Nanobody design against a Campylobacterales UDP-N-acetylglucosamine 2-epimerase

The target was UDP-N-acetylglucosamine 2-epimerase from Campylobacterales, and the sequence used may represent one domain of the enzyme.

Target sequence: MKVCVITGTRAEYGLLYWLIKEFQNDDFFQVQIIATGMHLSPEFGLTYKEIEKEFKINKKIEILLSSDTPVGISKSMGLAQISFAEAYEELKPDLILVLGYRYEIFSAVSSAMICRIPVAHLHGGEATQGLIDEAIRHALT

Starting nanobody: DVQLQASGGGSVQAGGSLRLSCVASQNISSMIVVGWYRQVPGSQRERVALIAGDRIDYAGSVEGRFTISRDNAKNSIYLQMNNLKPEDSAVYYCRAWKFGSYWGQGTQVTVSS

Folding the sequences together gives this model.
Amino acid sequence: MKVCVITGTRAEYGLLYWLIKEFQNDDFFQVQIIATGMHLSPEFGLTYKEIEKEFKINKKIEILLSSDTPVGISKSMGLAQISFAEAYEELKPDLILVLGYRYEIFSAVSSAMICRIPVAHLHGGEATQGLIDEAIRHALT
Amino acid sequence: DVQLQASGGGSVQAGGSLRLSCVASQNISSMIVVGWYRQVPGSQRERVALIAGDRIDYAGSVEGRFTISRDNAKNSIYLQMNNLKPEDSAVYYCRAWKFGSYWGQGTQVTVSS
Repeated sequence: MKVCVITGTRAEYGLLYWLIKEFQNDDFFQVQIIATGMHLSPEFGLTYKEIEKEFKINKKIEILLSSDTPVGISKSMGLAQISFAEAYEELKPDLILVLGYRYEIFSAVSSAMICRIPVAHLHGGEATQGLIDEAIRHALT
Repeated sequence: DVQLQASGGGSVQAGGSLRLSCVASQNISSMIVVGWYRQVPGSQRERVALIAGDRIDYAGSVEGRFTISRDNAKNSIYLQMNNLKPEDSAVYYCRAWKFGSYWGQGTQVTVSS
């Protein structure tokens, strides 16, 4: 079963880390990772490199982070939606896994809905509690 | 931390039925994947049935005989096991996925010929 994890920020990756590890440790799942958003920005430190320390990135989707105007954001969402549609056709995931509400995540979900791919949407508050619980569990083992 | 409590195991003759239950400490509607695994002593745990998004997957050995379901209102995952065979004898574990993967304590199923 192909599970495609989409992450746009270092904070999102930090919250998804143990979930990715648990999927990777089960041979029923094939983990796919799409890095986008701030992960690919030199201005934010190219944080996709932290992912590559432990995991393969299957697709890097660059978006325009040009401005915070409604037009600029709308253009970036449009490019993201095109790129996600093409990535999903190539990778053929069975499930999309996303966290949070950034505009690139909205584009990823929008493309998945059109492609009829199920989406598991995680929320930041629940993710923070889950991350603390996982860190404690691993520390005790 | 997600805690899972599995129950409903027991002894039954071949051709019989059992229903396993698993109650979660958190809302199961927020789980990405839920399901059942089983283990025979000396073997690795094997997948029995999973619910992942809107998909249900069964191991070939149980397809047509077992039915997985979930009840979000009761925070529960079920495995209806029909036409049981001696080969189905194992410890059955429920599993859930959220920000990690969590296992129940297991429930013993014994099918006599």

The site combined a hydrophobic surface, including helical L19 and F23 and strand residues F29, L97, A120 and L122, with acidic neighbors such as E22, D26, D94 and E126. Both chains are numbered sequentially, so nanobody positions follow no antibody scheme. All structures and binding changes described here were computed, and none was checked by measurement.

The first design changed D to Y at position 57 in CDR2, where the aspartate lay against target F28. It ranked about level with the start and was not kept. The tyrosine also rested on F28, while elsewhere binder R47 gained salt bridges to target D26 and D27 and binder D1 lost a hydrogen bond. The larger ring apparently offered no net advantage.

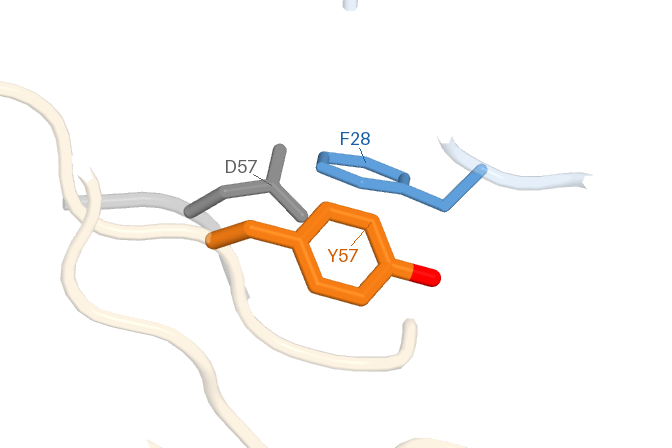
D to Y at position 57 beside target F28, with the old side chain in gray, the new one in orange and target residues in blue. In every panel, a dashed line is a polar contact in that particular model; the text counts only contacts that most of the models share.

In CDR3, W to F at position 97 replaced a ring that touched target E22, F23, D26 and F29. The design ranked worse than the start. It had no reliable bound structure, so the cause was uncertain, though the smaller ring may have fitted less well with the surrounding residues as they then stood.

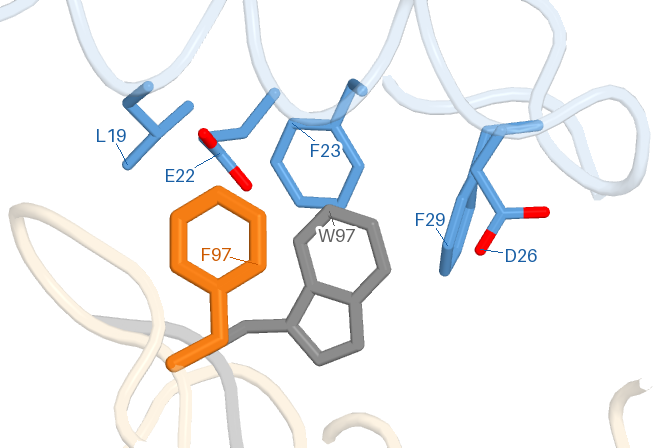
W to F at position 97, with target L19, E22, F23, D26 and F29.

A to K at position 52 altered a CDR2 residue in contact with target M1. The modelled interaction became far weaker, and the nanobody could not be placed with confidence. A long, charged side chain probably did not fit where a methyl group had sat.

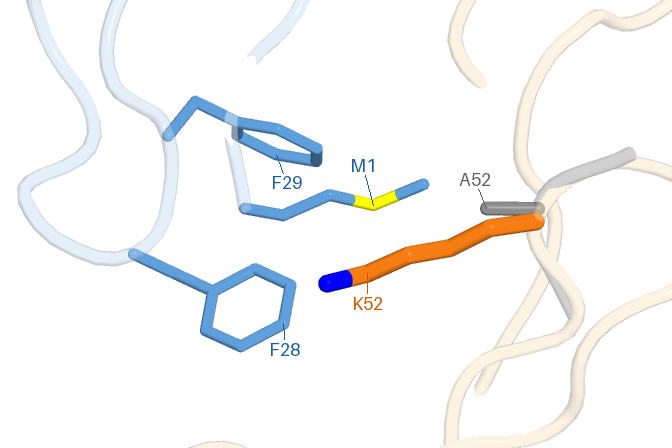
A to K at position 52, overlaid on the earlier design's pose, with target M1, F28 and F29.

The CDR1 valine that met target F23 and F29 was changed next, V to G at position 33. This was predicted to impair binding, and no dependable pose emerged. Glycine likely removed useful nonpolar contact with the two rings and may also have loosened the backbone.

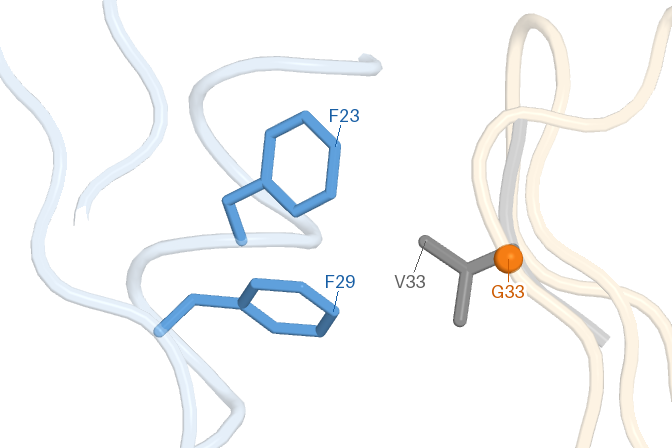
V to G at position 33, with target F23 and F29.

S to R at position 101 replaced a CDR3 serine lying against target E22. The design underperformed badly in silico, leaving its placement unresolved. Although arginine can pair with glutamate, its bulk may have mattered more here than its charge.

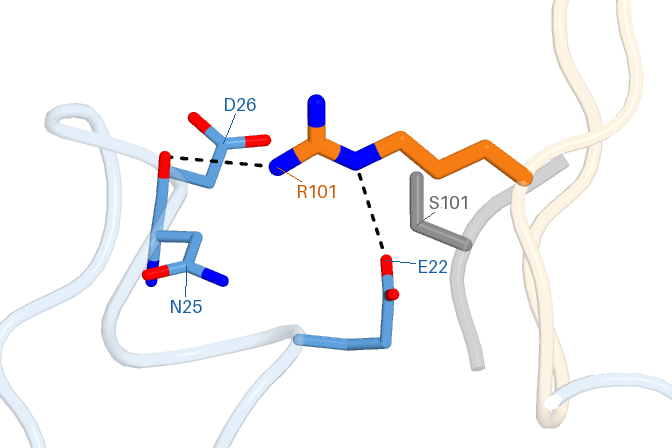
S to R at position 101, with target E22, N25 and D26.

I to W at position 32 changed the CDR1 residue nestled among target L19, L97, A120 and L122. It ranked far worse, with no trustworthy complex to inspect. Tryptophan suited the hydrophobic surroundings chemically but was probably too large for the space.

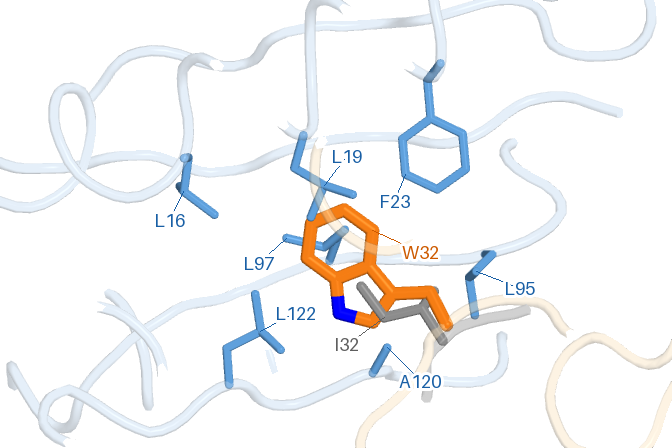
I to W at position 32, overlaid on the earlier design's pose, with nearby target residues including L19, L97, A120 and L122.

Another design combined I to P at position 32, in that same hydrophobic patch, with R to P at position 95, where the CDR3 arginine formed salt bridges to target E22 and D26. Predicted binding fell sharply and the pose was uncertain. Lost charge pairing or backbone distortion by either proline could have been responsible.

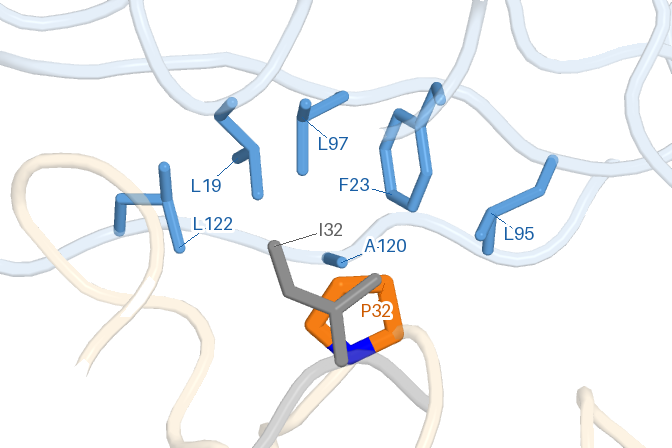
I to P at position 32, with nearby target residues including L19, F23, L97 and L122.

W to F at position 97, at the contact with target F23 and F29, was then paired with K to R at position 98, whose lysine made a salt bridge to target E126. The pair ranked worse and yielded no convincing pose. Since the phenylalanine had already ranked worse alone, this revealed little about the arginine.

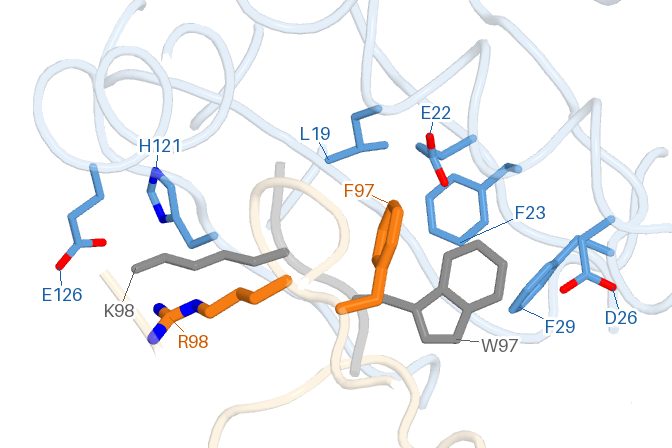
W to F at position 97 and K to R at position 98, with target residues including F23, F29 and E126.

D to N at position 57 and S to P at position 101 changed the residues touching target F28 and E22, respectively. Together they made the modelled interaction much weaker, with no well-defined binding geometry. Proline may have strained CDR3, but neither substitution was tested alone.

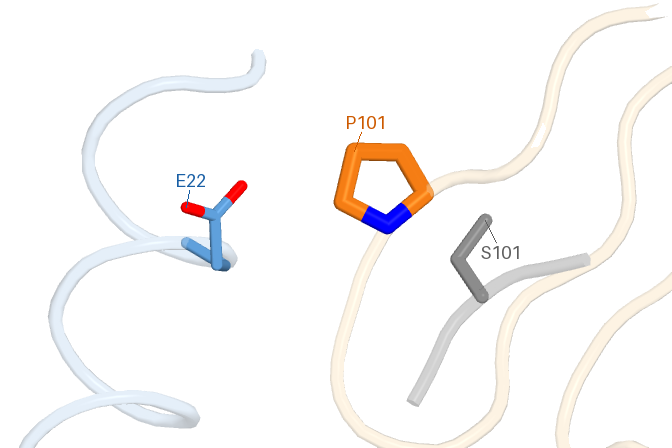
S to P at position 101, with target E22.

Still on the starting sequence, K to I at position 98 replaced the lysine paired with target E126. This design underperformed in silico. The isoleucine only grazed target L19, binder F99 lost contact with target G130, and binder D1 lost its hydrogen bond to target D133. The salt bridge seemed to have been given up with little in return.

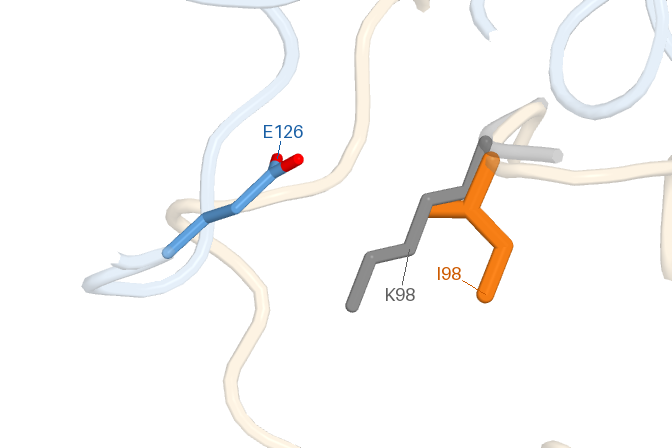
K to I at position 98, with target E126.

K to Y at position 98 replaced the same partner of target E126. It ranked better and became the best design so far. The tyrosine settled against target L122, binder F99 traded target E126 and A127 for L15 and L99, and binder L50 reached target F29. The D1 hydrogen bond was lost here too. New hydrophobic packing, which isoleucine had not achieved, plausibly outweighed the missing salt bridge.

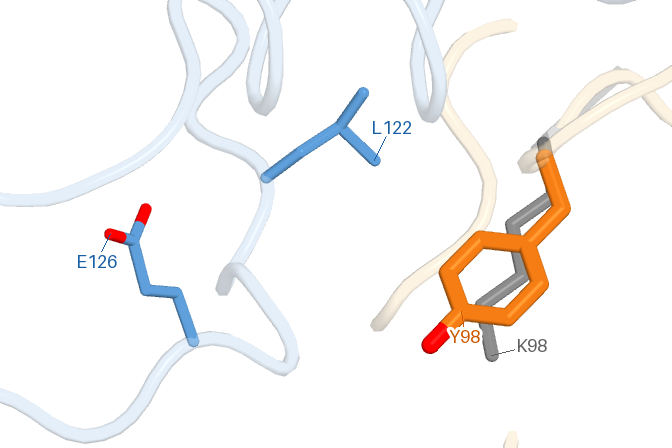
K to Y at position 98, with target L122 and E126.

With Y98 in place, G to Q at position 53 changed a CDR2 residue that had no persistent target contact. The substitution was predicted to improve binding and was carried forward. Glutamine lay against target L95, P118, V119 and A120, probably filling space that glycine had left empty without introducing a charge.

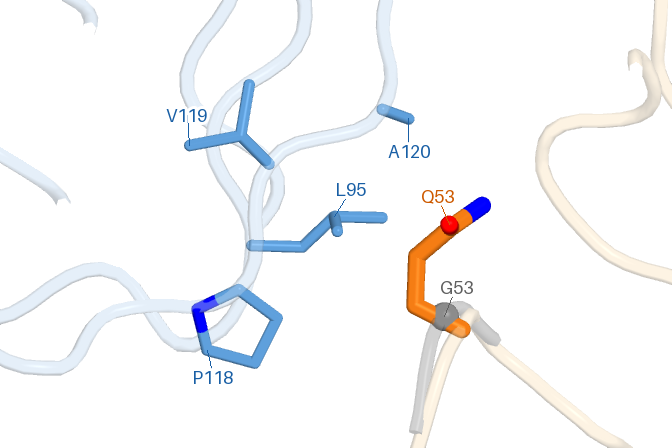
G to Q at position 53, with target L95, P118, V119 and A120.

The design carrying Q53 and Y98 then received D to I at position 57, beside target F28, and F to D at position 99, where the ring contacted target L15, L99 and L122. It ranked far below the best design so far. Binder I57 still touched F28, but D99 only brushed target W18 and L19. Binder L50 and Q53 also lost some packing, although R47 gained salt bridges. Exchanging a ring among leucines for a carboxylate was the likelier cause, but it was not isolated.

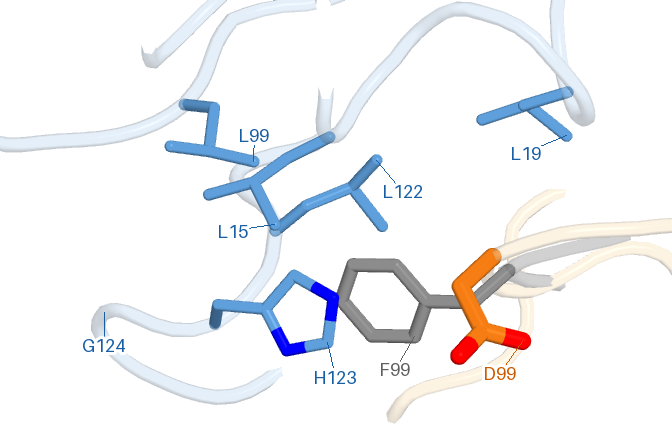
F to D at position 99, with target residues including L15, L19, L99 and L122.

I to V at position 32 and W to F at position 97 were next made together on the design with Q53 and Y98. There, the isoleucine touched target L19, F23, L97, A120 and L122, and the tryptophan touched L19, F23 and F29. The pair outperformed that design in silico, and both were kept. Valine retained every contact except L19, while phenylalanine retained the tryptophan's partners and added E22. The two smaller side chains may have fitted together better around F23. Because F97 had ranked worse on the starting sequence, its effect may depend on context, or the valine may have supplied the gain.

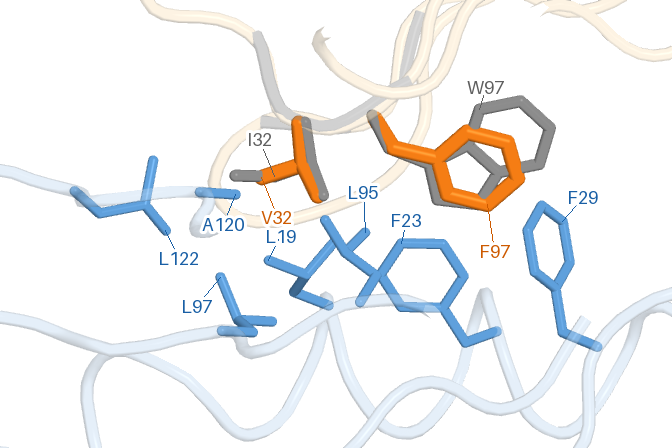
I to V at position 32 and W to F at position 97, with target residues including L19, F23, F29 and L122.

On that updated design, R to S at position 95 replaced the arginine bridging target E22 and D26. The modelled interaction weakened and the substitution was dropped. Serine made no lasting target contact, and binder D54 lost touch with target P118. A new hydrogen bond from binder S101 to E22 apparently could not make up for the salt bridges.

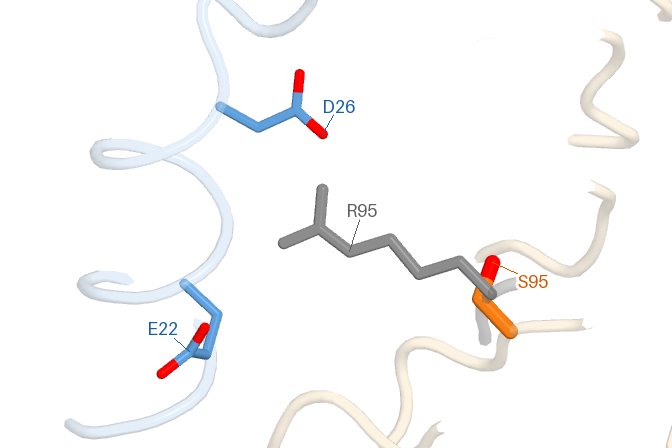
R to S at position 95, with target E22 and D26.

The best design overall carried V32, Q53, F97 and Y98. It ranked far better than the start, and its interface was predicted with confidence.

Final nanobody: DVQLQASGGGSVQAGGSLRLSCVASQNISSMVVVGWYRQVPGSQRERVALIAQDRIDYAGSVEGRFTISRDNAKNSIYLQMNNLKPEDSAVYYCRAFYFGSYWGQGTQVTVSS

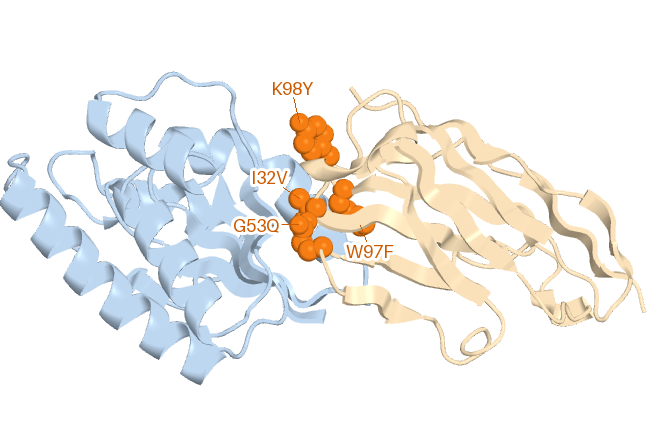
The final complex, with the target in pale blue, the nanobody in pale orange and side chains that differ from the start as orange spheres.

For this target, the predictions favored a closely fitted hydrophobic center with polar contacts at its edge. On the binder, that meant compact aliphatic residues at positions 32 and 33, and aromatic rings at 97, 98 and 99 over target F23, F29, L122 and neighboring leucines. Glutamine at 53 extended the contact to the strand holding target V119 and A120. Arginine at 95 was favored opposite target E22 and D26, and the final model also retained binder Y37 bonded to D26 and R55 paired with target D94. Position 57 tolerated tyrosine without benefit.

The predictions argued against tryptophan at 32, glycine at 33, isoleucine at 98, serine at 95, and long basic side chains in place of the small residues at 52 and 101. Prolines at 32, 95 and 101 and aspartate at 99 also looked unfavorable, although each appeared only in combination. Phenylalanine at 97 was favored only in the company of V32, Q53 and Y98.